Researcher: A strand proline flanked by aromatic residues marks this site on the target, a DUF6711 family protein from Pumilibacteraceae.

The target sequence is: MDFFKVNGKKIKAPTELTVSPEILDKAERTVDGTMVVDIIGTKRKVDVSWEYLSKEDMTTLTKAIGGDKFAEITYHDNATGSLVTMTGRSEGLTYQPHYDWAKGKIMWKSVSVSFTER

The starting minibinder is: SESERALFRFFRKFLKENFFDEKEVERFSDEQILDFFESVVEMMILSGNDEAVASVVEFLRQFDPLDEVLRRMSPDRRRRVERILERLERRRRQ

The two are predicted to dock like this:
Amino acid sequence: MDFFKVNGKKIKAPTELTVSPEILDKAERTVDGTMVVDIIGTKRKVDVSWEYLSKEDMTTLTKAIGGDKFAEITYHDNATGSLVTMTGRSEGLTYQPHYDWAKGKIMWKSVSVSFTER
Amino acid sequence: SESERALFRFFRKFLKENFFDEKEVERFSDEQILDFFESVVEMMILSGNDEAVASVVEFLRQFDPLDEVLRRMSPDRRRRVERILERLERRRRQ
Repeated sequence: MDFFKVNGKKIKAPTELTVSPEILDKAERTVDGTMVVDIIGTKRKVDVSWEYLSKEDMTTLTKAIGGDKFAEITYHDNATGSLVTMTGRSEGLTYQPHYDWAKGKIMWKSVSVSFTER
Repeated sequence: SESERALFRFFRKFLKENFFDEKEVERFSDEQILDFFESVVEMMILSGNDEAVASVVEFLRQFDPLDEVLRRMSPDRRRRVERILERLERRRRQ
């Protein structure tokens, strides 16, 4: 399934998209030093990658993410077979420049970013 | 000019140290080198990578005399380099 949006902007379909759970807990130490852990809930972490992006596709992605701490993403969740919309904190945007000699154009490769549910 | 060639050797050094290997950089024309430098600077700015922006600014400050070289470049290349400098300075002030 080839679908991905960030803040309402359609983005090139990812090469790989992985959804993993992140357990949310609260840990405190009592006066005797014992660790008390309460599980508050679970949040999703969505790891997205593209093997190659054109200059235009990369600019679209980066501008859609913007400088904001949180972005709304929409992706195809293989587990449910449905589109899922999630607000998450984007982090870890990485990329490498690449030259496509056949087309004579700069591209971006190994592009990845993570979104952690709010 | 010799000054312009020195500036492009400087750009090639930056790309070689950060993004490409020596053989790749050797294949690129000066126009391609400028294209790459523009593109990676733009992406550093758009991605909010302030440390990388500061590094590019410091790298460029080591090149003397940049203003004189810019005056002697073709108008197209001068505009492109001046635009890069302007965007870097604007981002740095933030």

How do they meet?

Modeller: The binder's F19, F20, F36 and V40 gather around that proline, P97. Binder R27 and F28 lie against target W101, Q32 hydrogen-bonds to target Y99, and M43 nestles among target M58, T62, Y95 and W108. All structures and outcomes here are computed, so they are plausible guesses rather than measurements. Each step alters the template, the best design so far.

Researcher: What about F to I at binder position 20, in a loop, with S to A at position 47, in helix 3?

Modeller: The pair scores below the start. F20 rested on target P97 and S47 grazed target L93 and Y95, but the variant has no reliable pose to explain the drop.

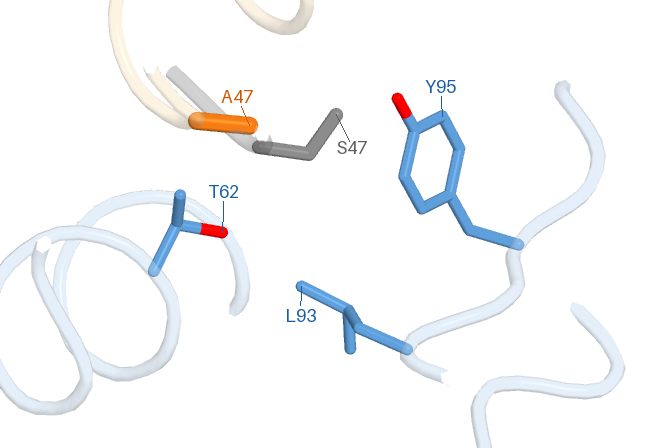
S to A at position 47, old side chain gray and new orange, with target T62, L93 and Y95 in blue. Dashes in these pictures mark polar contacts in a single prediction; the discussion ignores those that don't recur across predictions.

Researcher: And G to Y at loop position 48?

Modeller: It scores far above the start and becomes the template. Glycine made no lasting contact, whereas tyrosine lies against target G66 and G67, whose bare backbone probably suits a flat ring. Binder F36 also gains target H98, and L46 gains target K63.

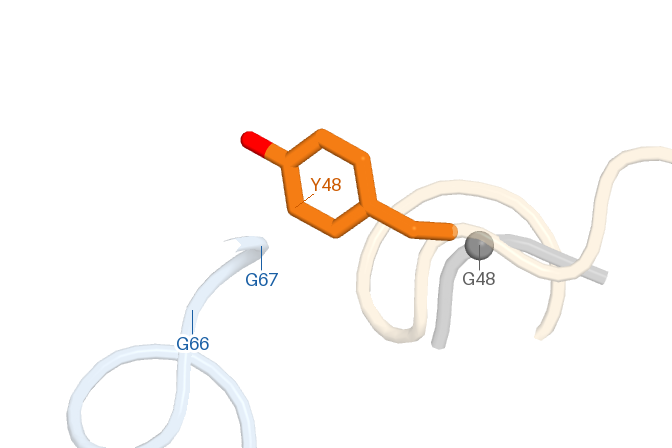
G to Y at position 48, with target G66 and G67.

Researcher: F to Y at position 19, in helix 1, with S to Q at position 39, in helix 3?

Modeller: Together they are predicted to be very damaging. Y19 keeps target P97, and Q39 presses on target K55 and I106, which serine only brushed. Binder F36 and V40 lose contacts, possibly the cause, but neither substitution is isolated.

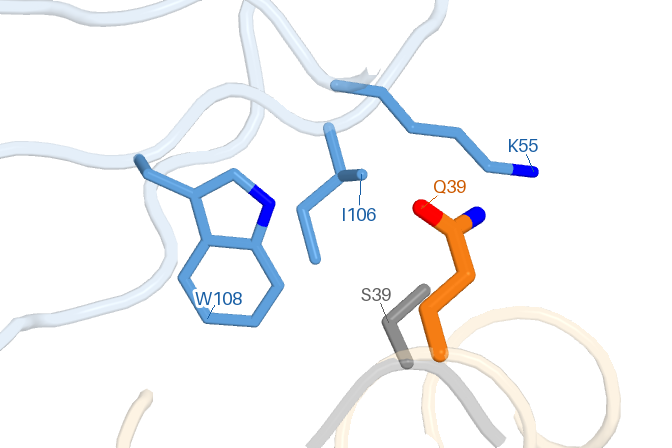
S to Q at position 39, with target K55, I106 and W108.

Researcher: What does F to Y at position 20 do?

Modeller: It is expected to hurt. The ring stays on target P97 and adds a hydrogen bond to its backbone, but binder V40 loses target W108. The bond may not repay the disturbed packing.

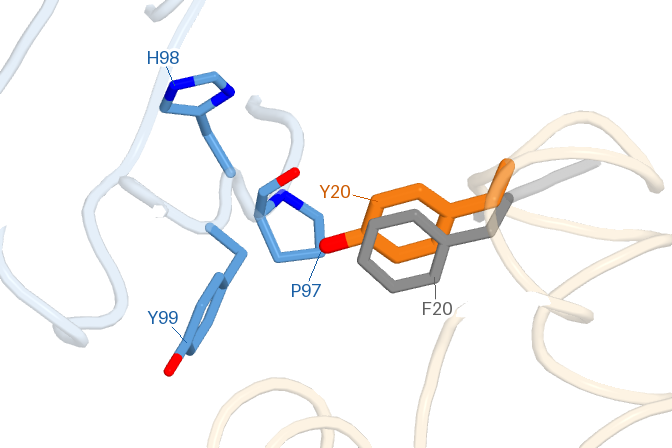
F to Y at position 20, with target P97, H98 and Y99.

Researcher: S to D at position 39?

Modeller: That scores below the template. Aspartate forms a salt bridge with target K55 and meets I106, yet binder F36 slips off target P97 and H98, and V40 off target W108. Those losses perhaps outweigh the charge pairing.

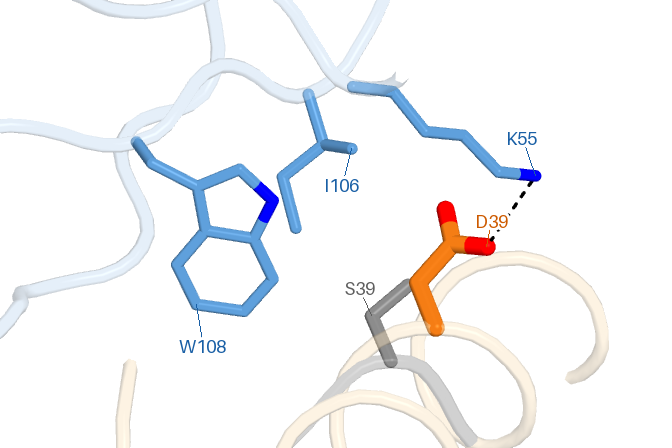
S to D at position 39, with target K55, I106 and W108.

Researcher: The same substitution with F to S at position 36, also in helix 3?

Modeller: This is predicted to be advantageous, and both enter the template. S36 only skims target Y99 and I106, giving up the ring's broad contact, while D39 bridges to target K55. Binder F20 reaches target I106, and S47 settles against target Y95. Since D39 alone scores lower, serine appears to help in its company, perhaps by making room.

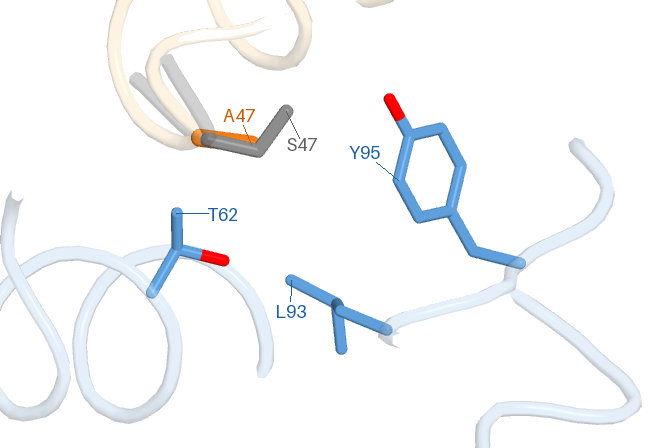
S to A at position 47, with target T62, L93 and Y95.

Researcher: Does any step come between D39 alone and that pair?

Modeller: Yes, S to A at position 47 does, and it scores below the template of that moment, which carries only Y48. Both side chains graze target T62, L93 and Y95, so the contacts leave the drop unexplained. The S36 and D39 pair follows it and is carried forward.

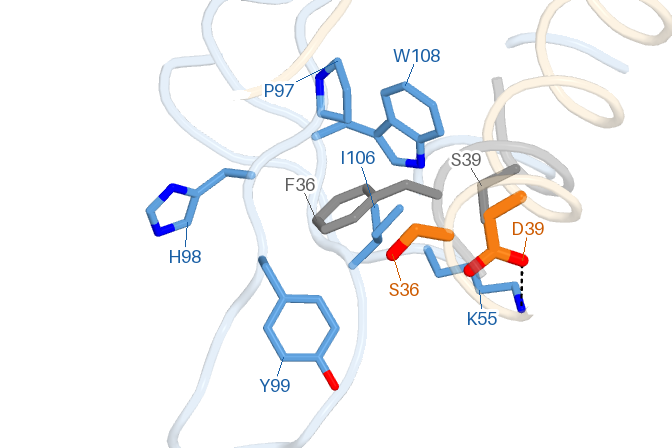
F to S at position 36 and S to D at position 39, with target K55, P97, Y99 and I106.

Researcher: How about D to G at position 39 with Y to G at position 48?

Modeller: They are expected to hurt badly. The side chains that met target K55, G66 and G67 are gone, and the binder cannot be placed reliably. Glycine may also loosen helix 3.

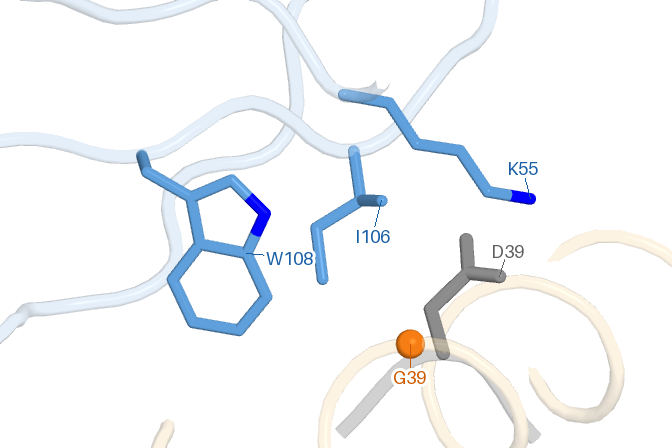
D to G at position 39, with target K55, I106 and W108.

Researcher: R to W at position 27, in helix 2, with L to I at position 46, in helix 3?

Modeller: The pair is predicted to be tolerated, scoring about level, so the template stays. Tryptophan leans on target W101 as arginine did. Isoleucine keeps target K63 and adds T59 and T62, with no net benefit.

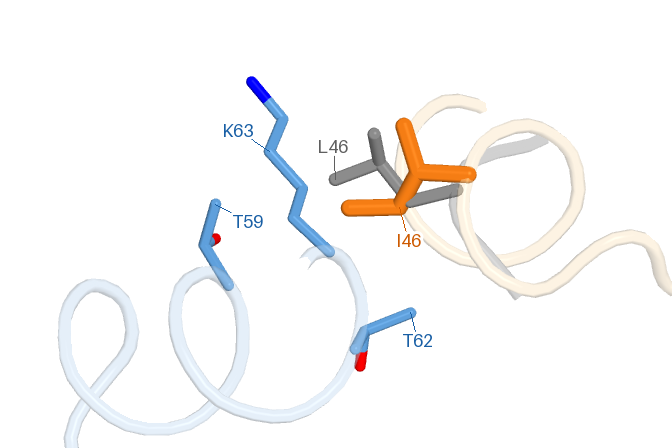
L to I at position 46, with target T59, T62 and K63.

Researcher: Q to W at position 32, in helix 3, with L to N at position 46?

Modeller: That scores far below the template, with no dependable pose. Losing glutamine's hydrogen bond to target Y99 could matter, as could losing leucine's nonpolar contact with target K63.

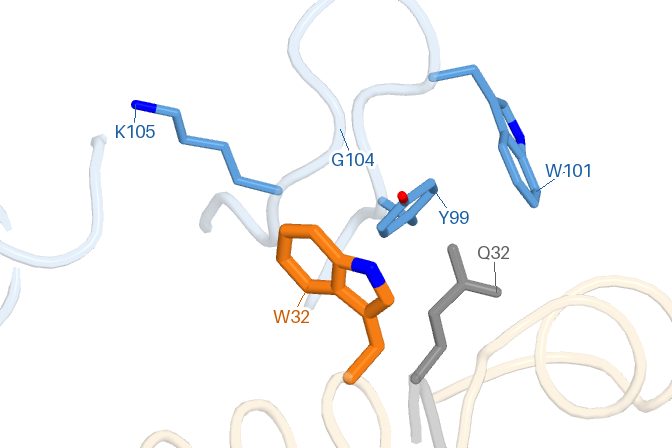
Q to W at position 32, with target Y99, W101, G104 and K105.

Researcher: L to K at position 46 with Y to F at position 48?

Modeller: These are predicted to be severely damaging, and the placement becomes uncertain. Lysine may be repelled by target K63, leucine's former partner, but the ring by target G66 and G67 also loses its hydroxyl, so blame cannot be assigned.

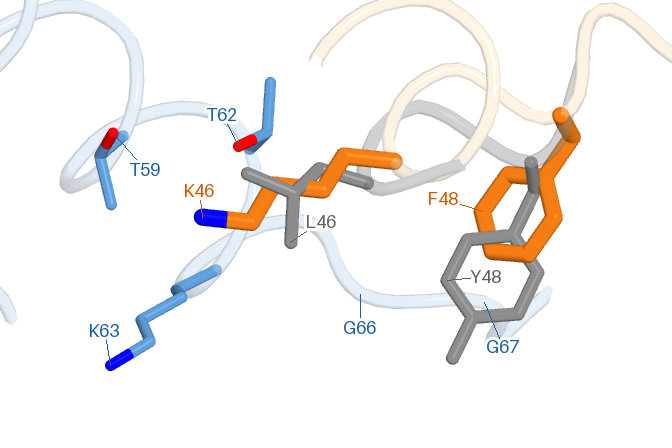
L to K at position 46 and Y to F at position 48, with target K63, G66 and G67.

Researcher: What about E to R at position 24, in helix 2?

Modeller: It is expected to hurt greatly. Glutamate lightly touched target Y99 and W101, while arginine hydrogen-bonds to target H98. The charge reversal may matter, but the contacts do not explain the loss.

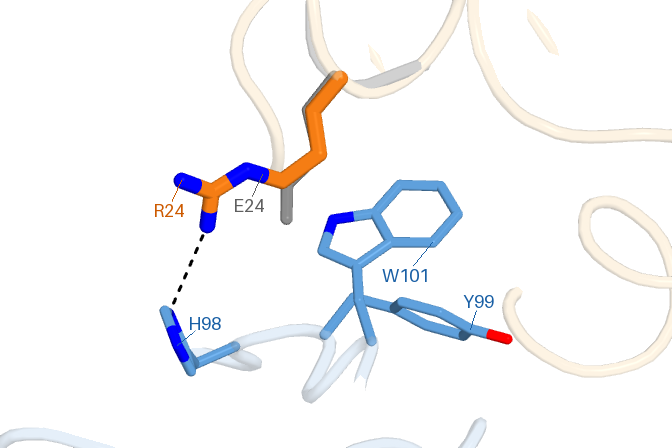
E to R at position 24, with target H98, Y99 and W101.

Researcher: S to I at position 47?

Modeller: It scores far below the template. Serine at this stage hydrogen-bonds to target Y95. Isoleucine gives up that bond and presses against target T62, L93 and Y95, where its branched bulk probably fits poorly.

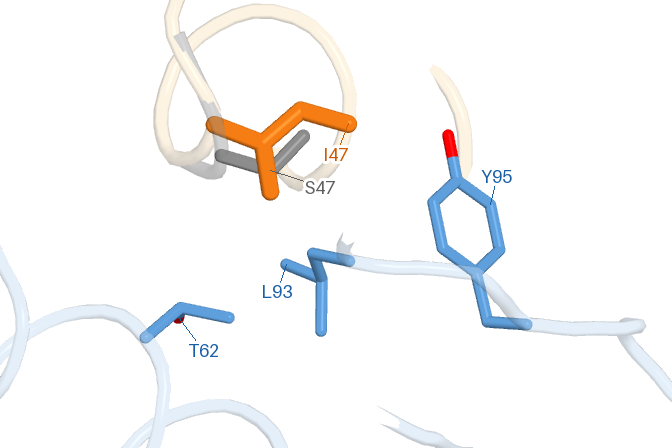
S to I at position 47, with target T62, L93 and Y95.

Researcher: And S to Y at position 47?

Modeller: That is predicted to be highly damaging, with no trustworthy pose. The space serine occupies beside target Y95 is plausibly too tight for a ring.

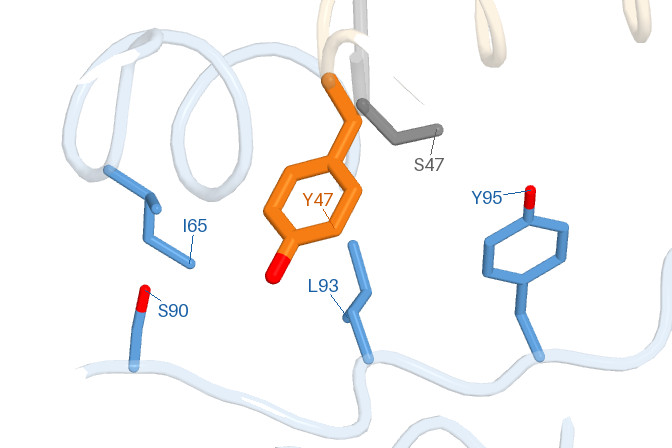
S to Y at position 47, with target I65, S90, L93 and Y95.

Researcher: E to D at position 24 with R to D at position 27?

Modeller: They score about even with the template and are not kept. D24 hydrogen-bonds to target W101, and D27 rests on it as arginine did, suggesting that this patch accepts varied partners.

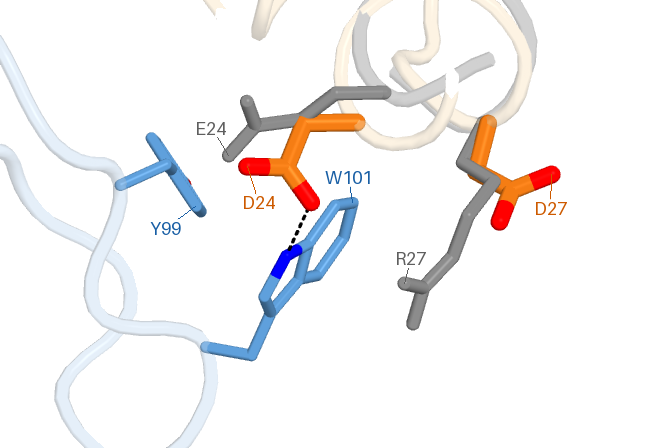
E to D at position 24 and R to D at position 27, with target Y99 and W101.

Researcher: L to F at position 46?

Modeller: It is expected to hurt. The side chain leaves target K63 for T62, I65, G66 and L93, while binder Y48 loses both target glycines. The two rings seem to compete for one surface.

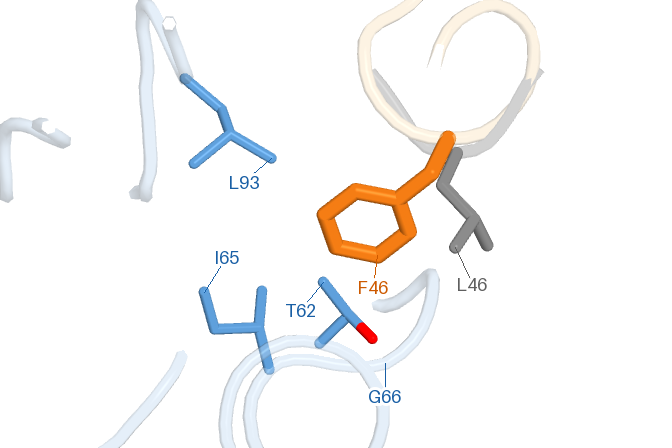
L to F at position 46, the old binder overlaid on the new pose, with target T62, I65, G66 and L93.

Researcher: M to N at position 43, in helix 3, with S to E at position 47?

Modeller: The pair scores far below the template and lacks a credible pose. Short, polar asparagine probably cannot fill methionine's hollow by target M58 and W108, and glutamate may crowd target Y95. Either could be responsible.

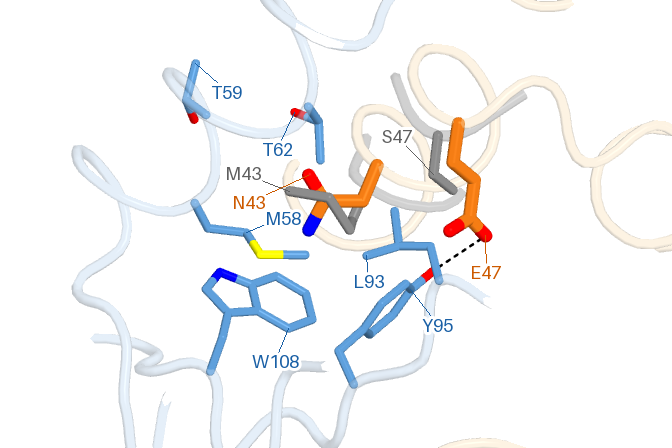
M to N at position 43 and S to E at position 47, with target M58, T62, Y95 and W108.

Researcher: M to Q at position 44, in helix 3, with S to A at position 47?

Modeller: This is expected to help, and both are kept. Methionine hardly reached target Y95, whereas glutamine lies against it and forms a hydrogen bond. Binder N49 also bonds to Y95, while A47 keeps the contact without serine's bond. Alanine alone scored lower, which points toward Q44, though that was on an earlier template.

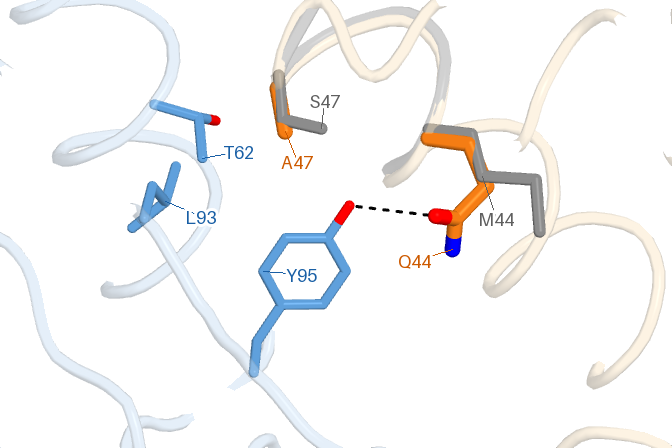
M to Q at position 44 and S to A at position 47, with target T62, L93 and Y95.

Researcher: Which design is best overall?

Modeller: The one carrying S36, D39, Q44, A47 and Y48 scores far above the start, with a confidently predicted interface.

Its sequence is: SESERALFRFFRKFLKENFFDEKEVERFSDEQILDSFEDVVEMQILAYNDEAVASVVEFLRQFDPLDEVLRRMSPDRRRRVERILERLERRRRQ

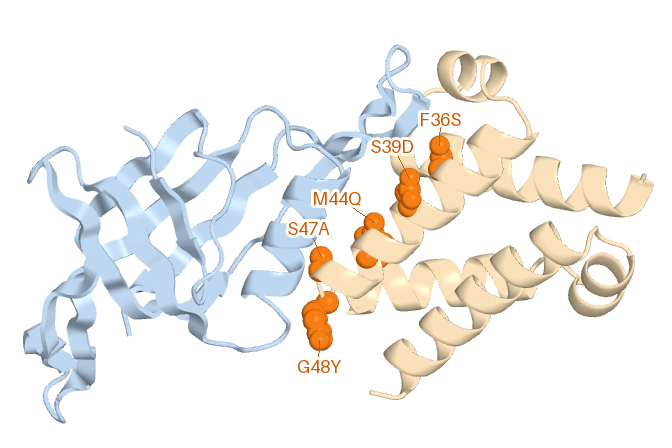
The final complex, target pale blue and binder pale orange, with side chains that differ from the start as orange spheres.

Researcher: What does this target want from a binder?

Modeller: The predictions favor tyrosine at position 48 over target G66 and G67, the clearest single gain. The favored design keeps nonpolar F19, F20 and V40 around target P97, F28 and Q32 on target Y99, M43 in its hollow, and an aliphatic residue at 46 beside target K63. It pairs aspartate at 39, facing target K55, with serine at 36, and offers target Y95 hydrogen bonds from Q44 and N49 beside a small residue at 47. Position 27 appears permissive. The predictions disfavor bulk at 47, phenylalanine at 46, arginine at 24 and tyrosine at 20, even where these bring new contacts.